# Designing a nanobody against fluoroacetyl-CoA thioesterase

The nanobody covered a patch of bacterial fluoroacetyl-CoA thioesterase where loops meet the ends of β-strands. This surface presented a tryptophan, several prolines and small residues that left backbone exposed, with charged side chains among them.

Target sequence: MKANVPLGASAEVSLKASPETLASYVGSGGLDVFSTPWMIALMERAAAAAAEPCLDPAFTTVGIAVDVRHLAGTPPGATVKAVAKLISADGARLTFEVRAEDPWGLIGEGRHERMIVDADRFLGRVSGRASGAPGNEEGR

Starting nanobody: EVQLVESGGGLVQPGRSLTLSCAASGFTLSDYGLGWYRQAPGKQRELVAAIGPSWTDYADSVKGRFTISRDNAKNSIYLQMNSLRPEDTALYYCAAFDRETFRQYWGQGTQVTVSS

Here is the predicted structure of the unmutated complex.
């Protein structure tokens, strides 16, 4: 395995609830509130940021599972922060605890799984699916 | 019943200061999300400042000039506005958000006009 992401590795990221992040814009609902898809995206950004400094340059992570609750609405313009913390690693499979907050408190929490992958091999597999040719994942 | 009453607006020259006040009745401030919004003519309402249990949040255009604060004993929140600019001209609203029901409560607004 190319990475030793230590248990407890963490990161925080934030953004403003801009018009493009609202449920009404993304089509995930009719209200002008910070959308669930964007909360998840921010949580993923936090988890990726927690893992990335621990990886050799050839490697990255890809998201494979999300199991979260969106607990409160955030009005337009407010800052949303997300924090991710690595709570287990099973080979290349990383499990993060993720949380999100706005100024008034917790707005979401749950678990997120990412897989450590060799970037070139992963992209080769993806390209092979589109062309019908298998990607070569052998460790050469 | 929840009521919010703003005061402190007026006509001021650029570079001067104002303090806006919002008195709340019918609820305990700690149960609600609290903030100040503003709306200039022809523009959408925008968040100016928010105050929560552990942090405050400001629009980029007012950072370093405006300060939100809360006095739980007086059941009130305030907006100290320093170094006022013509683009701060707007109707300023106090807002309370019920985080359990998502209901929004708004005051009637207080006008701030910054002009020579």
């Amino acid at each position: 395995m190319k990475a030793n992401v230590p248990l407890g590795a963490s990161a925080e990221v934030s953004l403003k609830a801009s018009p493009e992040t609202l449920a009404s814009y993304v089509g995930s609902g009719g209200l002008d509130v910070f959308s669930t898809p964007w909360m998840i995206a921010l949580m993923e950004r936090a988890a990726a940021a927690a893992a990335e400094p621990c990886l050799d340059p050839a490697f990255t992570t890809v998201g494979i599972a999300v199991d979260v609750r969106h607990l409160a609405g955030t009005p337009p313009g407010a800052t949303v922060k997300a924090v991710a913390k690595l709570i287990s690693a099973d080979g290349a499979r990383l499990t993060f605890e993720v949380r999100a907050e706005d100024p008034w408190g917790l707005i979401g929490e749950g678990r997120h799984e990412r897989m450590i992958v060799d970037a070139d091999r992963f992209l080769g597999r993806v390209s092979g699916r589109a062309s019908g040719a298998p990607g070569n994942e052998e460790g050469r | 019943e929840v009521q919010l009453v703003e005061s402190g607006g007026g006509l001021v020259q650029p570079g001067r200061s104002l303090t806006l006040s919002c008195a709340a009745s019918g609820f305990t401030l700690s149960d609600y999300g609290l903030g100040w919004y503003r709306q200039a003519p022809g523009k959408q309402r925008e968040l100016v400042a928010a105050i929560g249990p552990s942090w405050t949040d400001y629009a980029d255009s007012v950072k370093g000039r405006f300060t939100i604060s809360r006095d739980n004993a007086k059941n009130s929140i305030y907006l100290q506005m320093n170094s006022l600019r013509p683009e701060d001209t707007a109707l300023y609203y106090c807002a309370a958000f019920d985080r359990e029901t998502f209901r929004q409560y708004w005051g009637q607004g207080t006008q701030v006009t910054v002009s020579s």

All structures and binding outcomes described here were predicted by computer rather than measured. Residues are numbered sequentially along each chain, without an antibody numbering scheme.

At the start, the binder's CDR2 lay against target Thr79 and the turn containing Pro103 and Trp104. CDR3 reached target Ala72, Pro75 and the same turn, while framework Leu47 rested on target Gly77 and Ala78. Each variant was made from, and compared with, the best design so far, called the baseline.

## 1. D57E and F102Y

Binder Asp57 in CDR2 formed a salt bridge with target Lys16, hydrogen-bonded to Thr79 and touched Pro103. Phe102 in CDR3 rested on target Ala72. With both replacements, the modelled interaction got stronger, and this variant became the baseline.

Glu57 kept the Thr79 hydrogen bonds and reached target Ala78, although the salt bridge and binder Tyr58's backbone bond to Lys16 were lost. Tyr102 spread across target Leu31, Val33, Ala72 and Gly73, and binder Ser54 gained hydrogen bonds to the turn. Broader packing probably outweighed the lost charge pair, but neither replacement could be credited alone.

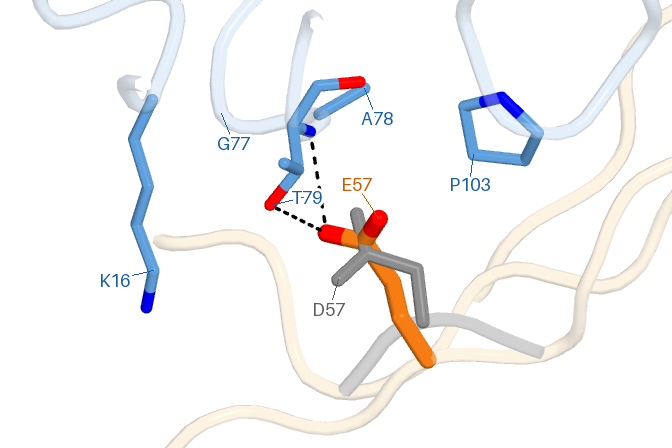
D57E beside target Lys16, Ala78 and Thr79, with the old side chain in gray, the new one in orange and target residues in blue. In every panel, a dashed line is a polar contact in that particular model; only those that persist from model to model count as bonds in the text.

## 2. W55R and E57Y

In CDR2, Trp55 covered target Thr79, Lys81 and Glu101 through Pro103, while Glu57 hydrogen-bonded to Thr79. The modelled interaction became much weaker.

Arg55 made a salt bridge to target Glu101 but lacked the indole's packing, and Tyr57 touched only Pro103. Binder Ile51 and Pro53 also lost their contacts with target Trp104. A new charge pair apparently could not make up for a broad ring and the Thr79 hydrogen bonds.

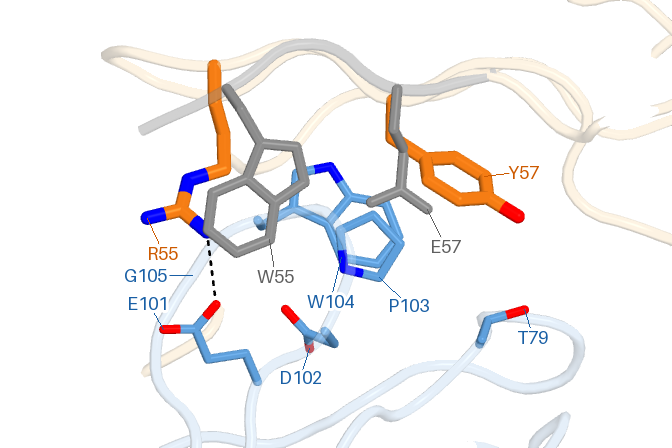
W55R and E57Y near target Thr79, Glu101 and Pro103, with the old binder laid onto the new pose.

## 3. S54P and E57L

Binder Ser54 hydrogen-bonded to the backbone of target Asp102, Pro103 and Gly105, and Glu57 to both the side chain and backbone of Thr79. These CDR2 replacements weakened the modelled interaction.

Pro54 lay against the turn and Leu57 retained the glutamate's packing partners, but the hydrogen bonds at both positions disappeared. Binder Pro53 also slipped off target Trp104. Covering polar target atoms without bonding to them was a likely cost.

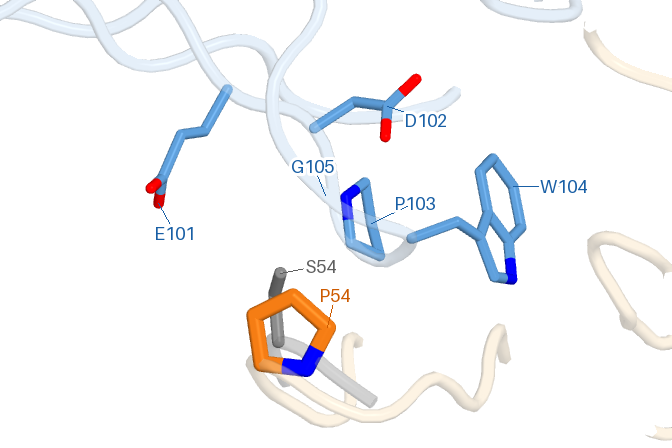
S54P beside target Asp102, Pro103, Trp104 and Gly105.

## 4. S54L and W55N

These CDR2 neighbors shared the target's turn, Ser54 through hydrogen bonds and Trp55 through packing that extended to Thr79 and Lys81. The result was a weaker modelled interaction.

Leu54 found no lasting contact, and Asn55 only grazed target Pro103. Removing the large ring may have left this part of the loop unsupported, though the pair did not separate the two effects.

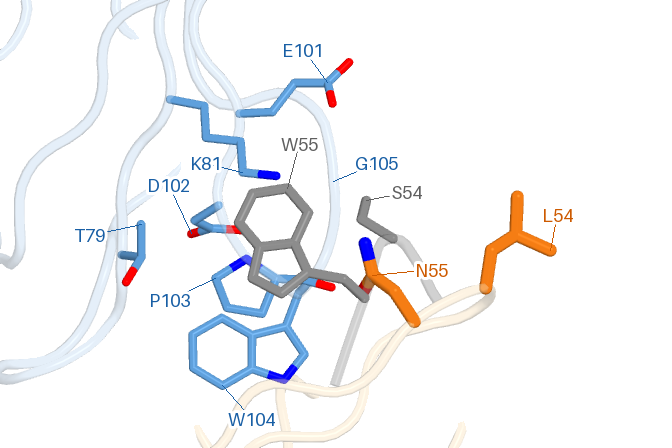
S54L and W55N with target Thr79, Lys81 and Glu101 through Gly105.

## 5. L34W and A59G

Leu34 in CDR1 lightly brushed target Trp104, and Ala59 in CDR2 had no consistent partner. The modelled interaction came out weaker.

Trp34 made a backbone hydrogen bond to target Trp104, and Gly59 just reached Lys16. Binder Tyr102 gained bonds to the backbone of target His70 and Ala72, while Phe97 lost contact with target Gly73. These contacts did not explain the decline. Crowding by tryptophan or extra flexibility from glycine may have contributed.

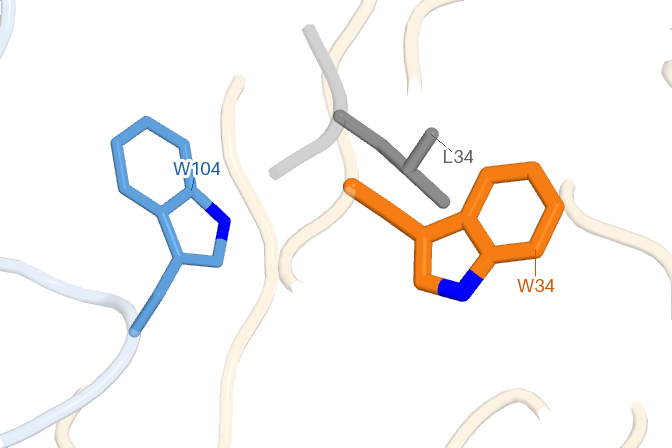
L34W next to target Trp104.

## 6. P53E and F97R

Pro53 in CDR2 sat against target Trp104, and Phe97 in CDR3 covered target Val33 and Gly73 through Pro75. With charged residues at both positions, the modelled interaction was far weaker.

The variant could not be placed reliably on the target, so its contacts were unknown. Charged groups are costly to remove from water, which plausibly made them a poor match for these largely nonpolar sites.

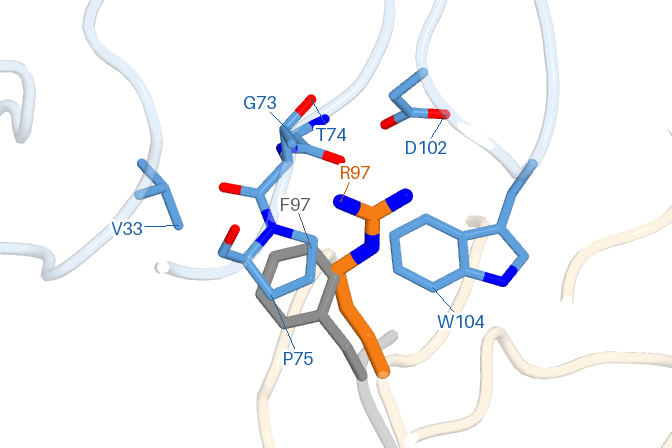
F97R near target Val33, Gly73, Thr74 and Pro75, with the variant laid onto the earlier design's pose.

## 7. S54L and E100I

Ser54 in CDR2 hydrogen-bonded to the target's turn, whereas Glu100 in CDR3 made no persistent contact. The modelled interaction strengthened, and both replacements joined D57E and F102Y in the baseline.

Leu54 nestled against target Glu101, Pro103 and Gly105 while keeping the backbone bond to Pro103. Ile100 merely skimmed target Leu71. The same leucine had found no hold beside Asn55 in variant 4, suggesting that it needed Trp55 to seat it. Removing Glu100's charge may also have helped, so the gain belonged to the pair.

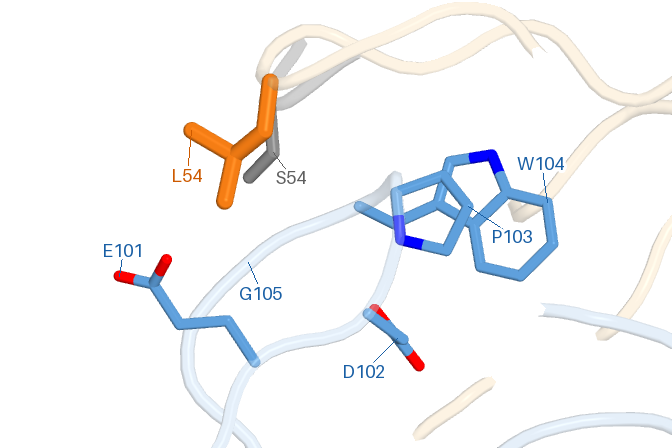
S54L beside target Glu101, Pro103 and Gly105.

## 8. G33A and L34M

Gly33 and Leu34, both in CDR1, made only glancing contact with target Trp104. The modelled interaction was essentially unchanged, and the baseline stayed.

Ala33 settled against Trp104, while Met34 remained as marginal as leucine had been. An added methyl group and an exchange between similar hydrophobic residues probably altered too little to matter.

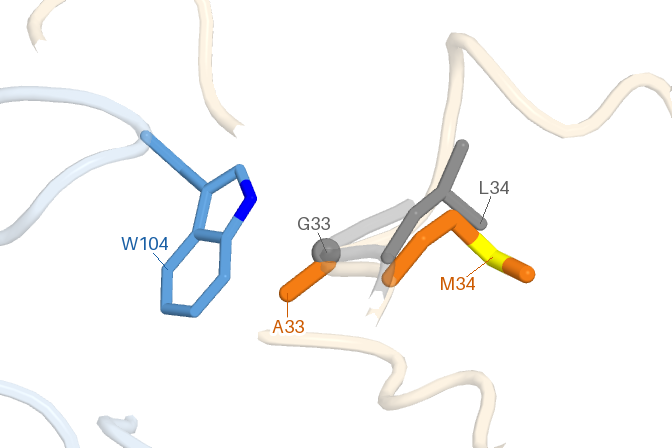
G33A and L34M next to target Trp104.

## 9. L29I and G33A

In CDR1, Leu29 had no regular contact with the target, and Gly33 lay at the fringe of target Trp104. This pair left the modelled interaction about where it was, and neither replacement was kept.

Ala33 again met Trp104, and Ile29 stayed out of the interface. Binder Gln104 gained a hydrogen bond to the backbone of target Asp32, while Trp55 lost touch with target Glu101. Together with variant 8, this suggested that alanine was tolerated at position 33 without clear benefit.

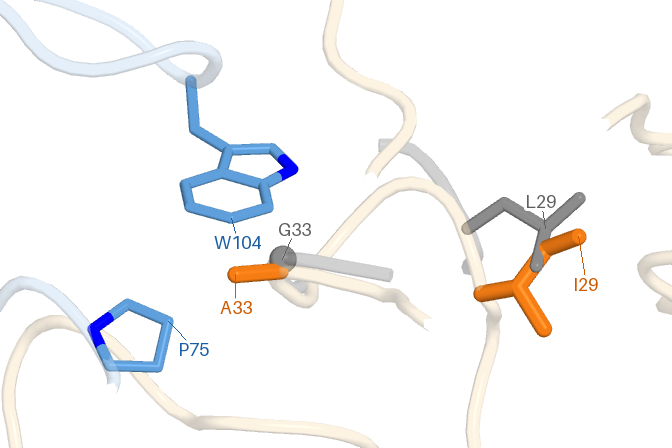
G33A and L29I with target Pro75 and Trp104.

## 10. Y58Q and F97M

Tyr58 in CDR2 only grazed target Lys16, while Phe97 in CDR3 lay over target Val33 and Gly73 through Pro75. Replacing both rings made the modelled interaction weaker.

Gln58 kept the faint Lys16 contact. Met97 retained most of phenylalanine's partners but missed Gly73, and binder Arg99 lost its bond to the backbone of target Leu106. A flexible chain may have braced CDR3 less well than a flat ring, although a cost from Y58Q could not be excluded.

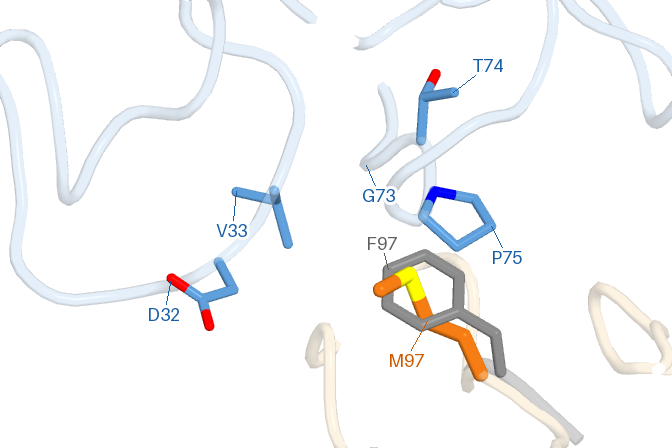
F97M beside target Val33, Gly73, Thr74 and Pro75.

## 11. G33M and W55T

Gly33 in CDR1 scarcely reached target Trp104, and Trp55 in CDR2 spanned target Thr79, Lys81 and Glu101 through Pro103. The modelled interaction weakened sharply.

Met33 gained packing against target Pro75 and Trp104, but Thr55 offered only a hydrogen bond to the Pro103 backbone. Binder Leu54 lost its hold on target Glu101 and Pro103. This echoed variant 4 and supported the idea that Trp55 helped position its neighbor.

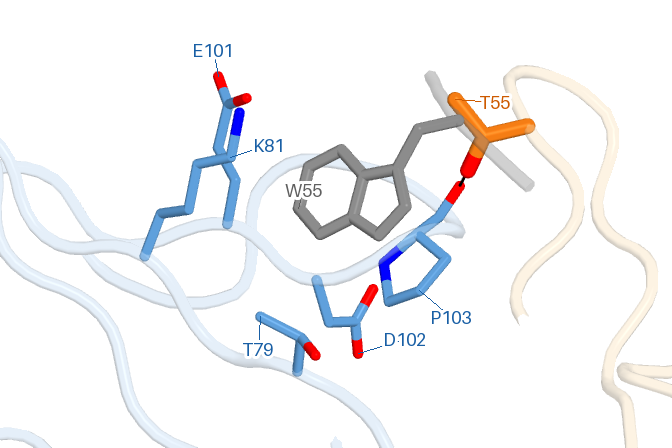
W55T near target Thr79, Lys81 and Pro103.

## 12. L54V and Y58F

Within CDR2, Leu54 touched target Glu101, Pro103 and Gly105, and Tyr58 brushed Lys16. After these conservative replacements, the modelled interaction got weaker.

Val54 kept the packing and backbone bond at Pro103 but no longer reached Glu101 or Gly105. Phe58 still brushed Lys16, and binder Glu57 gained contact with Pro103. Valine's shorter reach was a likely cause, though both variants that altered Tyr58 had fared worse than the baseline.

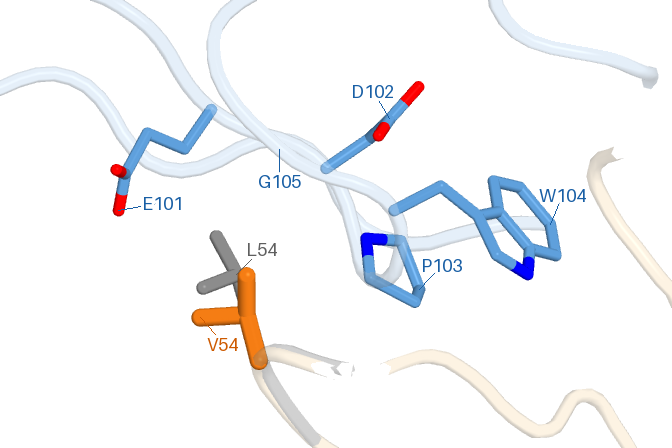
L54V beside target Glu101, Pro103 and Gly105.

## 13. G52W and I100L

Gly52 in CDR2 made slight contact with target Pro103 and Trp104, as did Ile100 in CDR3 with target Leu71. A weaker modelled interaction followed.

Trp52 pressed against target Pro75, Ala78, Pro103 and Trp104, while Leu100 had no stable partner. Other contacts appeared, including framework Gln44 with target Pro19, but binder Leu47 lost Ala78, and Ala50 and Ile51 lost their packing and backbone bond, respectively, with Trp104. The bulky ring probably acted as a wedge, making new contacts at the expense of established ones.

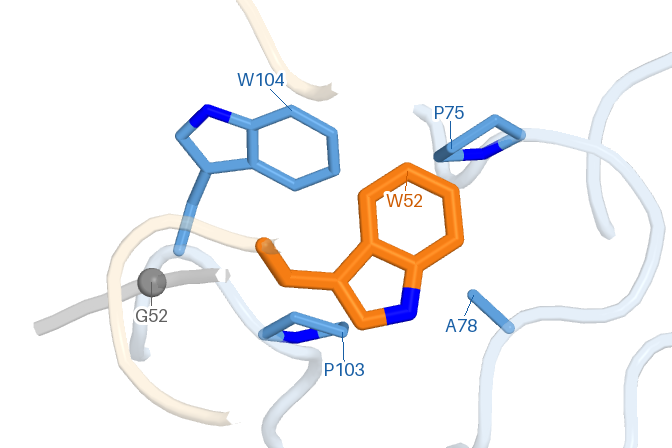
G52W among target Pro75, Ala78, Pro103 and Trp104.

## 14. L54F and Y102Q

Leu54 in CDR2 fitted against the target's turn, and Tyr102 in CDR3 covered target Leu31, Val33, Ala72 and Gly73. The modelled interaction turned out much weaker.

Phe54 touched only Gly105 and lost the backbone bond to Pro103, while Gln102 kept only Ala72. Binder Trp55 also came off target Thr79, and Arg99 off Ala72. Loosening both binding loops at once may explain the size of the drop.

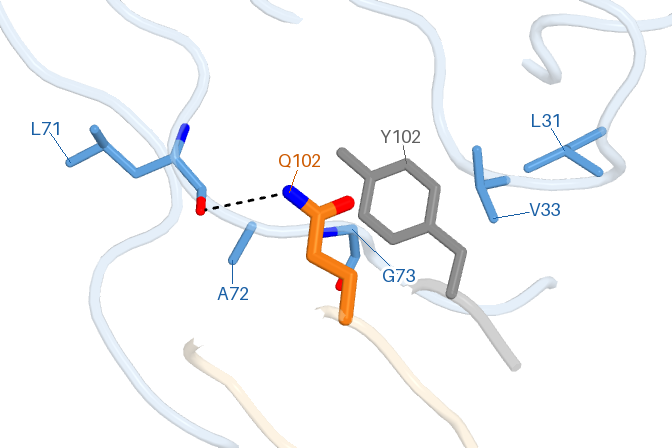
Y102Q near target Leu31, Val33, Ala72 and Gly73.

## 15. W55R and Y102G

Trp55 in CDR2 stretched from target Thr79 and Lys81 to the turn, and Tyr102 in CDR3 bridged the target loops carrying Val33 and Ala72. Without these rings, the modelled interaction was weaker.

Arg55 bonded to the Thr79 backbone and lay along Lys81, Asp102 and Pro103, but brought its positive charge close to that of Lys81. Gly102 hardly reached Leu31 and Val33. Lost packing and charge repulsion were plausible costs. Arginine retained more packing here than in variant 2, perhaps explaining the milder decline.

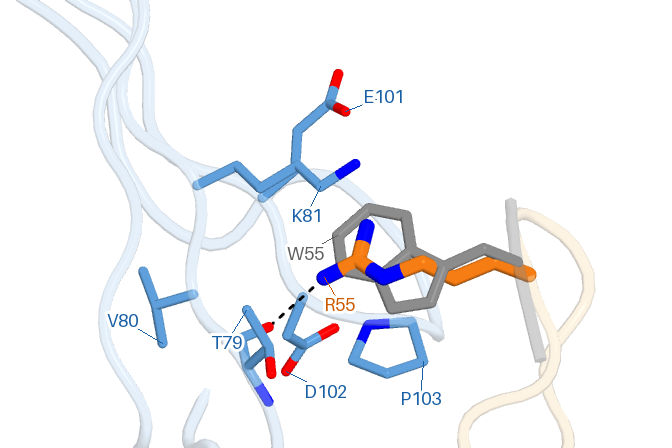
W55R beside target Thr79, Lys81, Asp102 and Pro103.

## The resulting design

Variant 7 was the best design overall, carrying S54L, D57E, E100I and F102Y. Its modelled interaction was much stronger than the starting nanobody's, and its interface was predicted with confidence.

Final nanobody: EVQLVESGGGLVQPGRSLTLSCAASGFTLSDYGLGWYRQAPGKQRELVAAIGPLWTEYADSVKGRFTISRDNAKNSIYLQMNSLRPEDTALYYCAAFDRITYRQYWGQGTQVTVSS

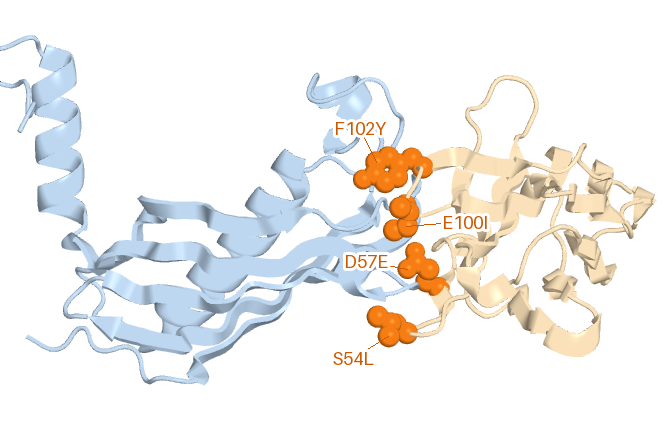
The whole final complex, with the target in pale blue, the binder in pale orange and side chains that differ from the start as orange spheres.

## What this target wanted from a binder

In CDR2, the predictions favored a broad aromatic side chain at position 55, where tryptophan covered target Thr79, Lys81 and Glu101 through Pro103. Beside it, they favored leucine at 54, which reached along the turn while keeping a backbone bond, and glutamate at 57 to hydrogen-bond with Thr79. Binder Ala50, Ile51 and Pro53 held target Trp104, with framework Tyr37 and Leu47 meeting target Pro76 through Ala78.

In CDR3, they favored rings at 97 and 102, with phenylalanine and tyrosine lying over the target loops around Val33 and Gly73. Binder Arg99 supplied a salt bridge to target Asp102, although no replacement tested its importance.

The predictions disfavored variants that removed these rings, put charges at 53 and 97, added bulk at 34 or 52, or gave up the Thr79 hydrogen bonds, while conservative CDR1 changes made little difference. Because replacements came in pairs, these preferences remained inferences. Overall, the predictions favored extending the packing while preserving the close backbone fit around target Pro103 and Trp104.